# Mutating a nanobody against a staphylococcal cupin domain

The surface covered by this nanobody, on a cupin domain-containing protein from Staphylococcus, combined β-strands bearing charged and aliphatic side chains with loops bearing aromatic, aliphatic and polar ones. All structures and binding effects described here came from computational prediction, and none from experiment.

Target sequence: MTINIRLKENLEEIIHYPDSLWQHIMLHTQLDQTILGYIPLHWHNDLQLMVVTCGTIQIEIANQTVVLKKDQALFINTNVVHKIEGLEADTSFYCWNIGLPDATDYVNYKYVNQIINTLDKHPYMKINGVNVEEKILIEKIKNVGELFEAKDKHCQLNILSEYYIV

Starting nanobody (VHH) sequence: QVQLQESGGGLVQPGGSLRLSCAASGSVSSILLLGWYRQAPGKQREQVATIDTTGHTLYADSVKGRFTISRDNAKNTVYLQMNSLKPEDTAVYYCNAFGYGKGGRPDQSWGQGTQVTVSS

Predicted complex (target, then binder):
Amino acid sequence: MTINIRLKENLEEIIHYPDSLWQHIMLHTQLDQTILGYIPLHWHNDLQLMVVTCGTIQIEIANQTVVLKKDQALFINTNVVHKIEGLEADTSFYCWNIGLPDATDYVNYKYVNQIINTLDKHPYMKINGVNVEEKILIEKIKNVGELFEAKDKHCQLNILSEYYIV
Amino acid sequence: QVQLQESGGGLVQPGGSLRLSCAASGSVSSILLLGWYRQAPGKQREQVATIDTTGHTLYADSVKGRFTISRDNAKNTVYLQMNSLKPEDTAVYYCNAFGYGKGGRPDQSWGQGTQVTVSS
Repeated sequence: MTINIRLKENLEEIIHYPDSLWQHIMLHTQLDQTILGYIPLHWHNDLQLMVVTCGTIQIEIANQTVVLKKDQALFINTNVVHKIEGLEADTSFYCWNIGLPDATDYVNYKYVNQIINTLDKHPYMKINGVNVEEKILIEKIKNVGELFEAKDKHCQLNILSEYYIV
Repeated sequence: QVQLQESGGGLVQPGGSLRLSCAASGSVSSILLLGWYRQAPGKQREQVATIDTTGHTLYADSVKGRFTISRDNAKNTVYLQMNSLKPEDTAVYYCNAFGYGKGGRPDQSWGQGTQVTVSS
């Protein structure tokens, strides 16, 4: 499967959600299988969570260079410009984009706002997996990725249960 | 804030050449991508060519092989060499800079544009 990132003139990514009521999208990206071999400079209004599943990635973000190794994660705040490159062959990661729901959305808006408030002062936050809380969070992101890949018709309910455990 | 000033436009015959220049000033260290866009009368503005900080370039299909984007970091200037010009290349050409703004968020600056006219 070839991933084609679609960008507006201002480099804002055009994200097409599979379900208009389910404003989450998760991709398991194999960088060697992308059209460009890397994810070009872009931004979006979504919160982004990612975890490296194989290899190592380098992320240019907020005038910094961040390196993520296998089982490390990164939160990227809304509207923050970033670029993603692999530092080795066979580099892959889950990339979870979480759209901001309408104020009337039944999705657990409390959890999304708590995450946004934690990140509000920071363009990104690296999760190294050094303590129990970080390890649990990384495992939750990986579990969501596995549910999306399985395309289970009940995956929305399972994904919501991961929200509540956090 | 980045300020951009284009020059080099003009009238040229089909098959001719022009070189556009765009000088950047102000917060030039925040620039991540420089590019040229064009807008013909009655049409939407379209990307022509871009060049990033590593020298990686992208071109619209309609100009590949005829146009070359380049940059001179010492002068903070980006160029568009336009060869084998066709009447359909007639447009106002705009320079664009994309980079980091406050909090790592996107910031764009546009030049005022320079007219390129290709006609007999």

Numbering runs sequentially along each chain and follows no antibody scheme. Target residues are labelled as such, and all others belong to the nanobody. Initially, its binding loops CDR1 and CDR2 reached target Leu41, Tyr38 and Lys83, while CDR3 spread across target Leu11, Trp43, Val81 and Ile61 to Asn63. Framework residues Tyr37, Arg45 and Trp110 gathered around target Glu9.

Each variant was made from the baseline, the best design at that point. Its mutations were kept only if they improved the prediction.

## p.Gly103Ala + p.Pro106Asp

In CDR3, Gly103 grazed target Val80 and Pro123, and Pro106 rested against target Trp43 and Val81. Mutating both was predicted to impair binding severely, and no reliable binding mode emerged. Aspartate may have been ill suited to this nonpolar patch, or replacing a glycine and a proline may have reshaped the loop.

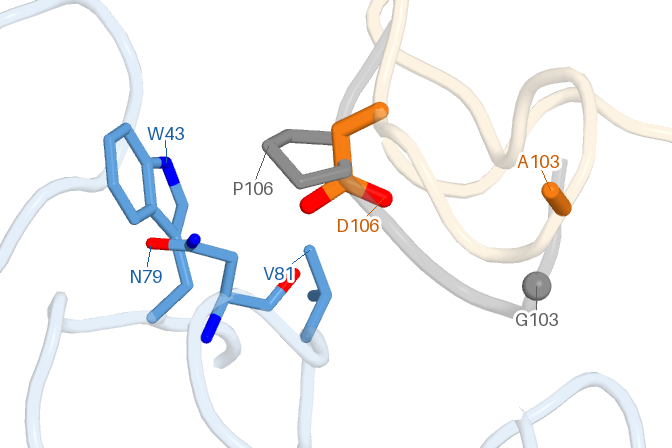
The p.Gly103Ala + p.Pro106Asp sites near target Trp43, Asn79 and Val81, with old side chains gray, new ones orange and target residues blue. These views use one predicted model apiece and draw its polar contacts as dashes; only those that persist from model to model count as bonds in the text.

## p.Leu32Ile + p.Thr54Ser

Leu32 in CDR1 lay against target Leu41, while Thr54 in CDR2 had no lasting contact. This variant was predicted to bind more tightly and became the baseline. Ile32 still met target Leu41, and Ser54 formed a hydrogen bond to target Lys83, although Phe98 lost target Trp43. Serine's less hindered hydroxyl may have reached the lysine more easily, but the two mutations were not tested separately.

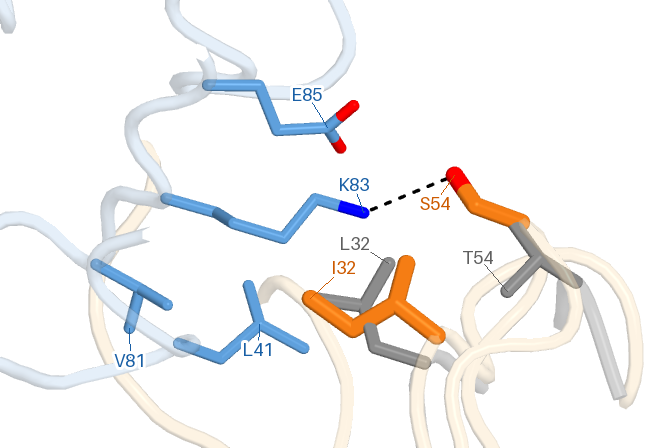
The p.Leu32Ile + p.Thr54Ser sites with target Leu41, Val81, Lys83 and Glu85.

## p.Phe98His + p.Tyr100His

Both aromatic residues belonged to CDR3: Phe98 contacted target Leu11 and Val81, and Tyr100 covered target Ile61, Ala62, Asn63 and Val81. The two histidines were predicted to improve binding and were carried forward.

His98 retained target Leu11, while His100 retained target Ile61 to Asn63 and hydrogen-bonded to the backbone of target Ala62. Both released target Val81. In CDR2, Thr53 gained a hydrogen bond to target Lys83, and Ser54 one to target Glu85. These polar gains apparently outweighed several lost packing contacts and the approach of Asp52 to the like-charged target Glu85.

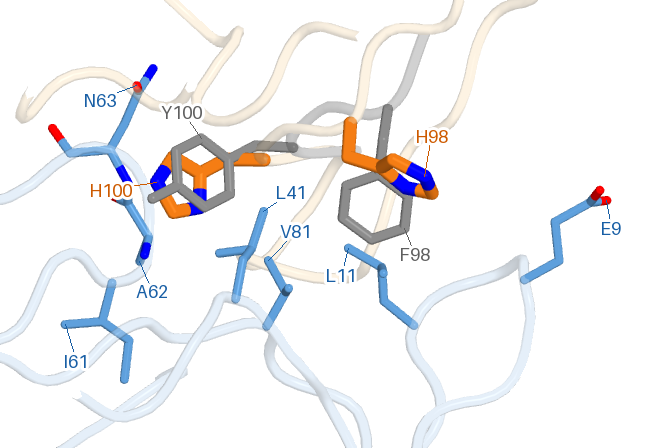
The p.Phe98His + p.Tyr100His sites amid target Leu11, Ile61, Ala62, Asn63 and Val81.

## p.Asp52Phe + p.Gly104Tyr

Asp52 in CDR2 formed a salt bridge with target Lys83, and the backbone of Gly104 in CDR3 hydrogen-bonded to that of target Val81. Together, the mutations were predicted to destabilize the complex greatly, leaving its geometry uncertain. Phenylalanine could not supply the negative charge, and tyrosine may have crowded a close backbone pairing. Either could have been responsible.

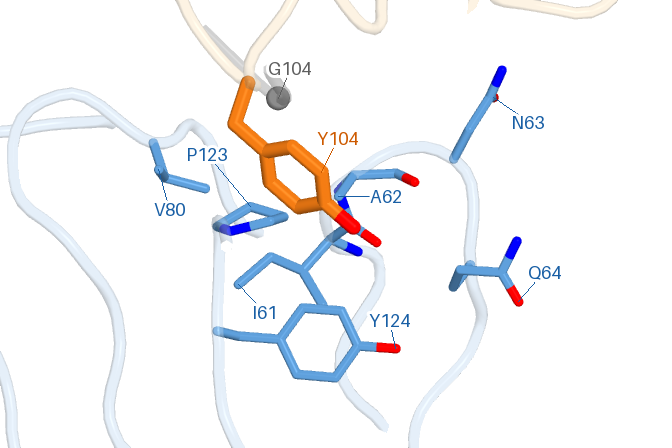
The p.Gly104Tyr site, with the variant superposed on the baseline pose, near target Ile61 to Gln64, Val80, Pro123 and Tyr124.

## p.Leu58Phe + p.Pro106Ser

Leu58 in CDR2 touched target Leu36, and Pro106 leaned on target Trp43. The variant was predicted to bind more weakly. Phe58 found no consistent partner, and Ser106 contacted target Val81 instead of the tryptophan. Arg105 regained target Asn79, but this probably could not offset the loss of nonpolar packing at both sites.

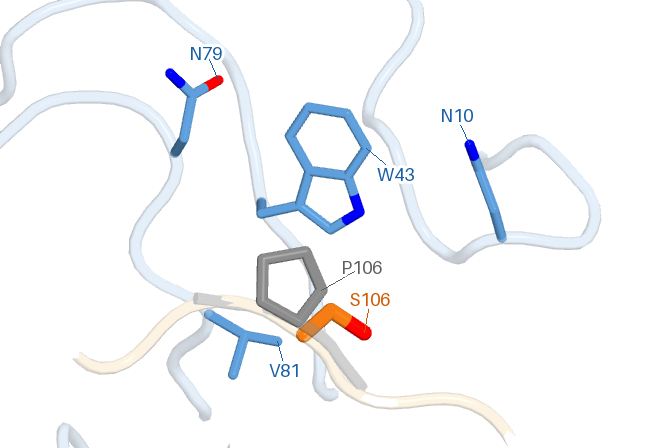
The p.Pro106Ser site beside target Asn10, Trp43, Asn79 and Val81.

## p.Thr53Glu + p.Arg105Gly

Thr53 hydrogen-bonded to target Lys83, whereas Arg105 in CDR3 only brushed target Asn79 and Val81. A large loss of binding was predicted, with no dependable placement of the nanobody. Glutamate might seem a good partner for lysine, but target Glu60 and Glu85 lay nearby and could have repelled it. Glycine may also have loosened CDR3.

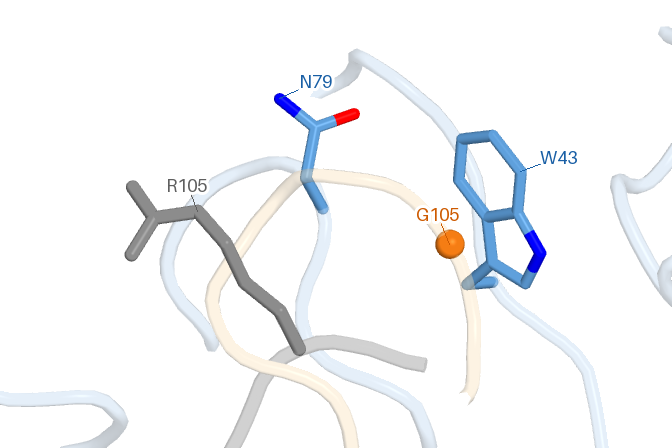
The p.Arg105Gly site, with the variant overlaid on the baseline pose, near target Trp43 and Asn79.

## p.Ile32Ala

Ile32 sat against target Leu41. Shortening it was predicted to stabilize the complex, and this variant became the baseline. Ala32 still reached the leucine, while Thr53 and His100 both gained hydrogen bonds to target Glu60. His100 also settled against that glutamate, giving up its bond to target Ala62, and Asp52 no longer lay close to target Glu85. The smaller side chain probably let neighbouring loops seat better on the charged strands.

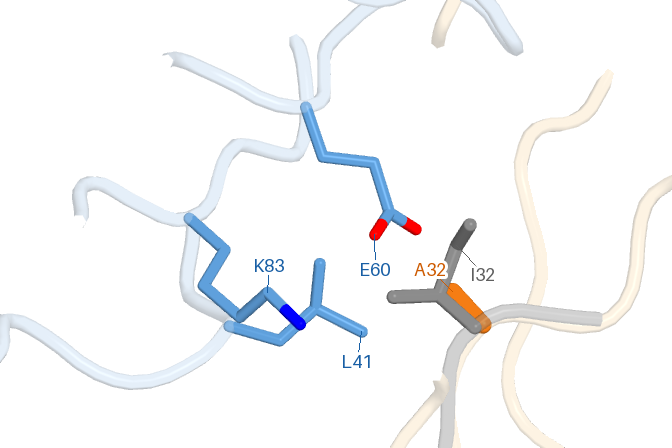
The p.Ile32Ala site with target Leu41, Glu60 and Lys83.

## p.Val28Thr + p.His98Phe

Val28 in CDR1 had no regular partner. His98 now hydrogen-bonded to the backbone of target Glu9 and contacted target Asn10 and Leu11. Predicted binding was essentially unchanged, so the baseline stayed. Thr28 remained unengaged. Phe98 lost the hydrogen bond but added target Leu41 and Val81, while Pro106 reached target Val81 and Gln108 bonded to the backbone of target Glu9. These exchanges seemed to balance.

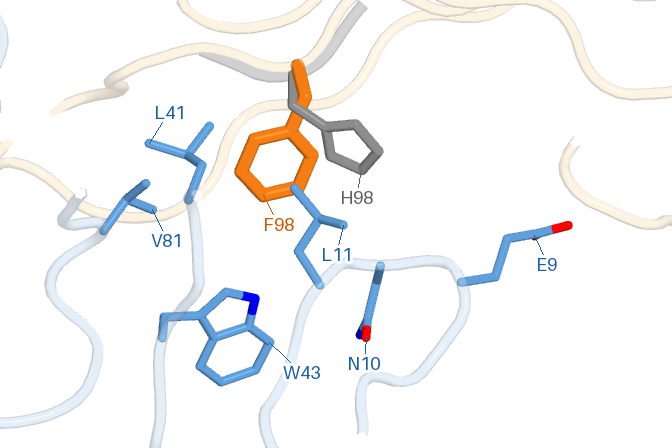
The p.His98Phe site among target Glu9, Asn10, Leu11, Leu41, Trp43 and Val81.

## p.Leu33Glu + p.Asp52Thr

Leu33 in CDR1 contacted target Leu11, and Asp52 paired with target Lys83. These substitutions were predicted to impair binding. Glu33 only skimmed target Leu11 and Leu41, and Thr52 scarcely reached the lysine. The hydrogen bonds from Thr53 to target Lys83 and from His100 to target Glu60 also disappeared. Placing a charge beside leucines and removing one beside lysine were both plausible causes.

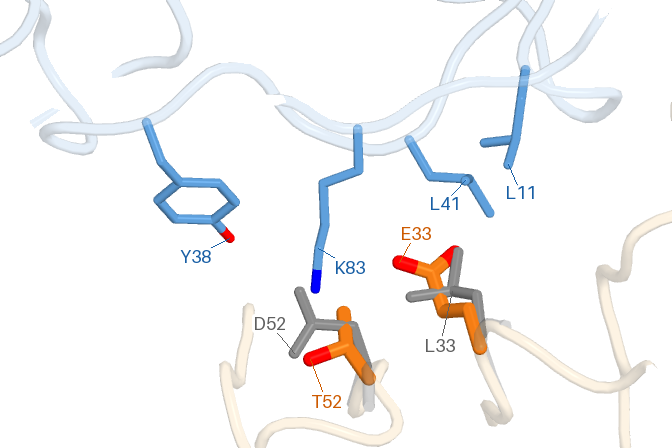
The p.Leu33Glu + p.Asp52Thr sites with target Leu11, Tyr38, Leu41 and Lys83.

## p.Ser29Ile + p.Ser30Gly

In CDR1, Ser29 made a backbone hydrogen bond with target Asn63, which Ser30 touched lightly. The pair was predicted to leave binding much as it was. Both new residues made only glancing contact with the asparagine, while His100 recovered its bond to the backbone of target Ala62. The Ser29 bond therefore appeared dispensable or readily compensated.

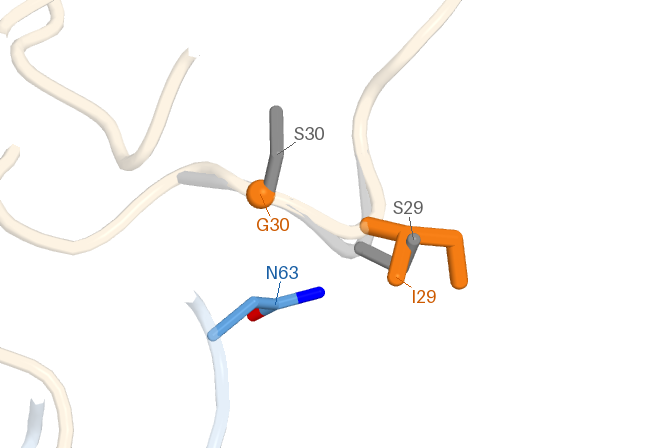
The p.Ser29Ile + p.Ser30Gly sites next to target Asn63.

## p.Asp52Leu

Here Asp52, the salt-bridge partner of target Lys83, was mutated alone. The variant was predicted to bind far more weakly and had no trustworthy docked arrangement. Leucine resembles aspartate in branching but has neither its charge nor its hydrogen-bonding ability. The result suggested that the lysine needed a polar, preferably acidic, partner, consistent with the variants containing Phe52 and Thr52.

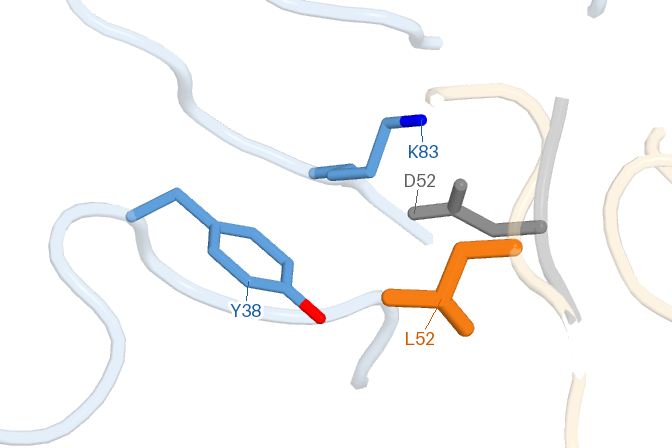
The p.Asp52Leu site, with the variant superposed on the baseline pose, beside target Tyr38 and Lys83.

## p.Ala32Val

Ala32 presented a single methyl group to target Leu41. Valine here was predicted to destabilize the complex. It kept the leucine contact, but Thr53 and His100 lost their hold on target Glu60. This mirrored p.Ile32Ala and supported the inference that bulk at position 32 kept other residues from reaching the glutamate.

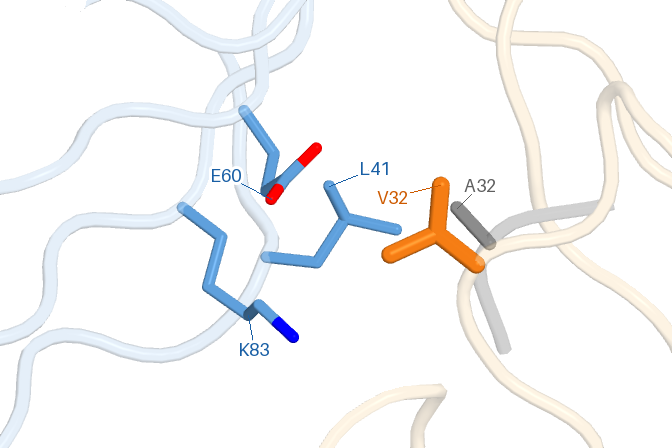
The p.Ala32Val site with target Leu41, Glu60 and Lys83.

## p.Asp52Glu + p.Leu58Trp

Asp52 bridged to target Lys83, and Leu58 lay on target Leu36. Enlarging both was predicted to impair binding. Glu52 preserved the salt bridge and added a hydrogen bond and packing with target Tyr38, but approached the like-charged target Glu85. Trp58 hardly met target Leu36. Thr53 lost its bonds to target Glu60 and Lys83, and Ser54 its bond to target Glu85. Either larger residue may have displaced CDR2, so retaining the charge was not sufficient.

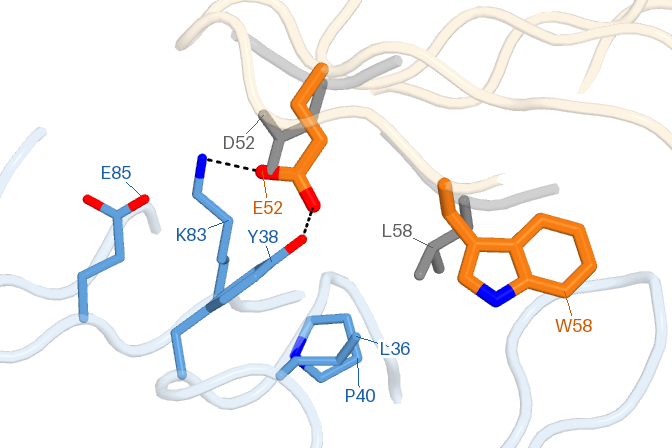
The p.Asp52Glu + p.Leu58Trp sites near target Leu36, Tyr38, Pro40, Lys83 and Glu85.

## p.Arg105Gln

Arg105 had only marginal contact with target Asn79 and Val81. Glutamine was predicted to make little difference to binding, and it grazed the same residues. The positive charge thus appeared unnecessary, although this did not establish that the earlier glycine had been harmless.

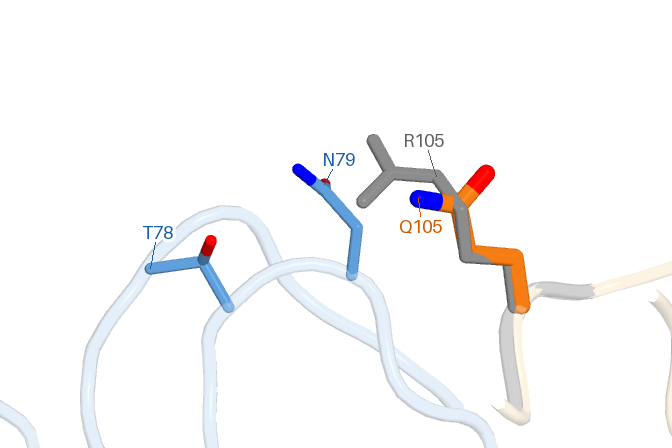
The p.Arg105Gln site beside target Thr78 and Asn79.

## p.His98Phe

His98, bonded to the backbone of target Glu9 and touching target Asn10 and Leu11, was now mutated alone. No appreciable change in binding was predicted. Phe98 again traded the hydrogen bond for target Leu41 and Val81, with the same gains by Pro106 and Gln108. Either ring evidently fitted. This hinted that His100 had mattered more in the earlier histidine pair, although position 32 had since changed.

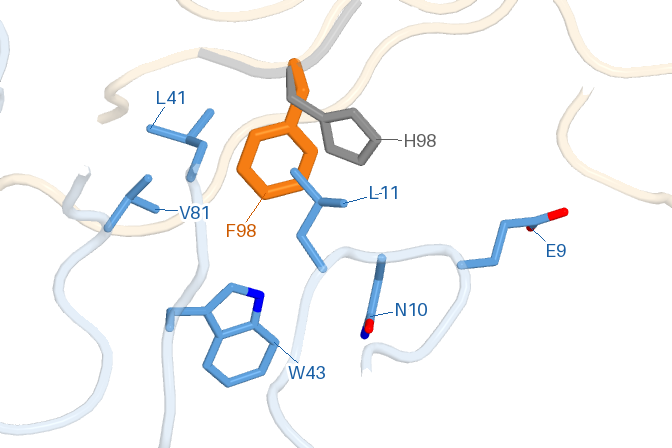
The p.His98Phe site surrounded by target Glu9, Asn10, Leu11, Leu41, Trp43 and Val81.

## p.Gln108Ser

Gln108 in CDR3 lightly touched target Glu9 and Asn10. With serine, the complex was predicted to be about as stable as before. The shorter residue had no persistent contact, suggesting that the glutamine had contributed little.

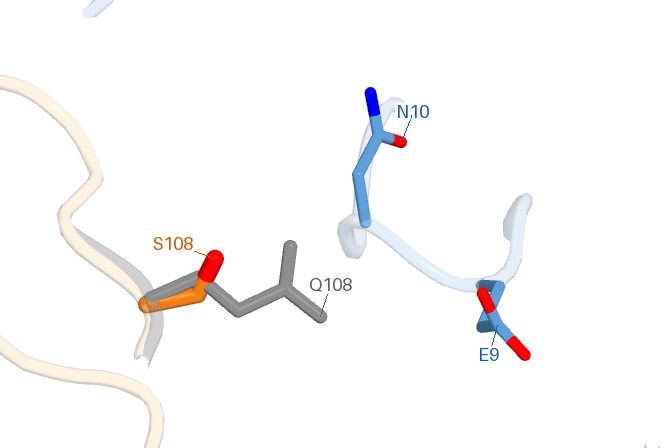
The p.Gln108Ser site near target Glu9 and Asn10.

## p.Ser30Leu

Ser30 sat at the fringe of target Asn63. The leucine variant was predicted to bind about as tightly as the baseline. Leu30 made fuller contact with the asparagine, but a nonpolar side chain probably gained little from covering a polar amide.

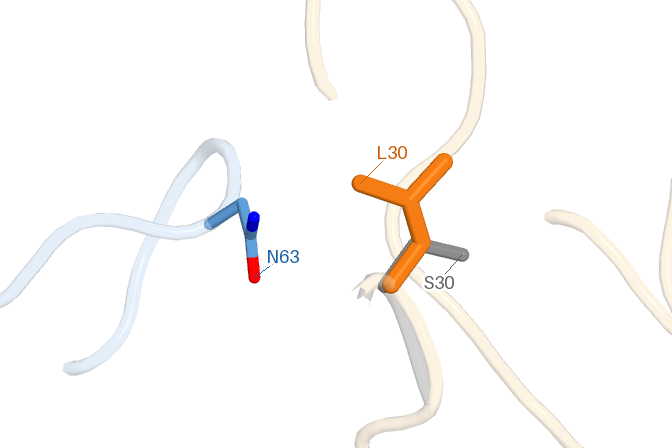
The p.Ser30Leu site alongside target Asn63.

## p.Leu33Phe + p.Arg105His

Leu33 rested on target Leu11, and Arg105 skirted target Asn79 and Val81. This combination was predicted to impair binding severely. The nanobody adopted a different pose, with Phe33 against target Asn10, Leu11 and Trp43 and His105 just reaching target Asn79. The phenyl ring may have been too large for the original fit, though an effect of histidine could not be excluded.

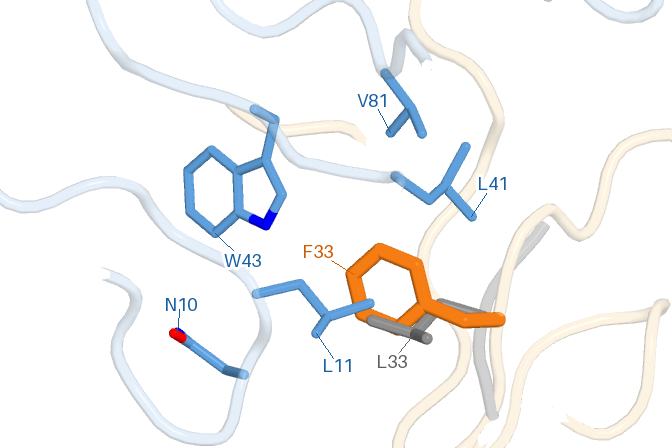
The p.Leu33Phe site, with the baseline nanobody overlaid on the new pose, near target Asn10, Leu11, Leu41, Trp43 and Val81.

## The resulting design

The best design was the p.Ile32Ala variant, which differed from the start by p.Leu32Ala + p.Thr54Ser + p.Phe98His + p.Tyr100His. It was predicted to bind much more tightly than the starting nanobody, with a confidently modelled interface.

Final nanobody sequence: QVQLQESGGGLVQPGGSLRLSCAASGSVSSIALLGWYRQAPGKQREQVATIDTSGHTLYADSVKGRFTISRDNAKNTVYLQMNSLKPEDTAVYYCNAHGHGKGGRPDQSWGQGTQVTVSS

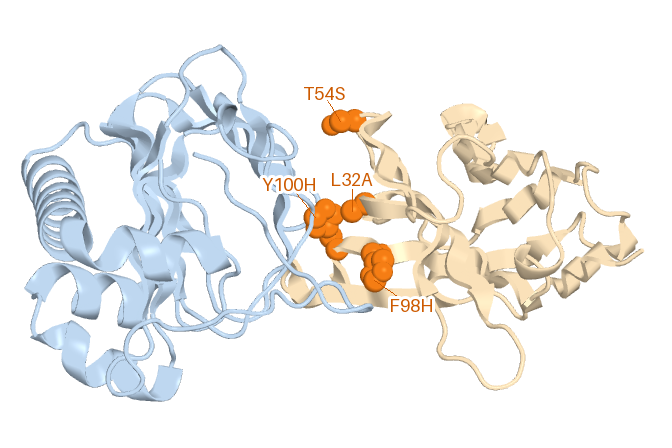
The whole final complex, with the target pale blue, the nanobody pale orange and side chains differing from the start as orange spheres.

## What the predictions favored on this target

The predictions favored compact polar residues facing the target's charged strands. Asp52 paired with target Lys83, the hydroxyl-bearing Thr53 and Ser54 linked that lysine to target Glu60 and Glu85, and His100 bonded to target Glu60. Alanine at position 32 appeared to leave room for this network.

Around it, the favored designs kept modest nonpolar side chains: Leu33 on target Leu11, Leu58 on target Leu36 and Pro106 on target Trp43. They also retained the backbone pairing of Gly104 with target Val81. Support for these came only from paired mutations, and the framework contacts with target Glu9 went untested. Position 98 accepted histidine or phenylalanine, while positions 28 to 30 and 108, and glutamine at 105, offered latitude without predicted gain.

The clearest things to avoid were a hydrophobic residue at position 52 and added bulk at 32. Less certainly, the predictions disfavored acidic residues at 33, 53 and 106 and aromatic rings at 33, 58 and 104.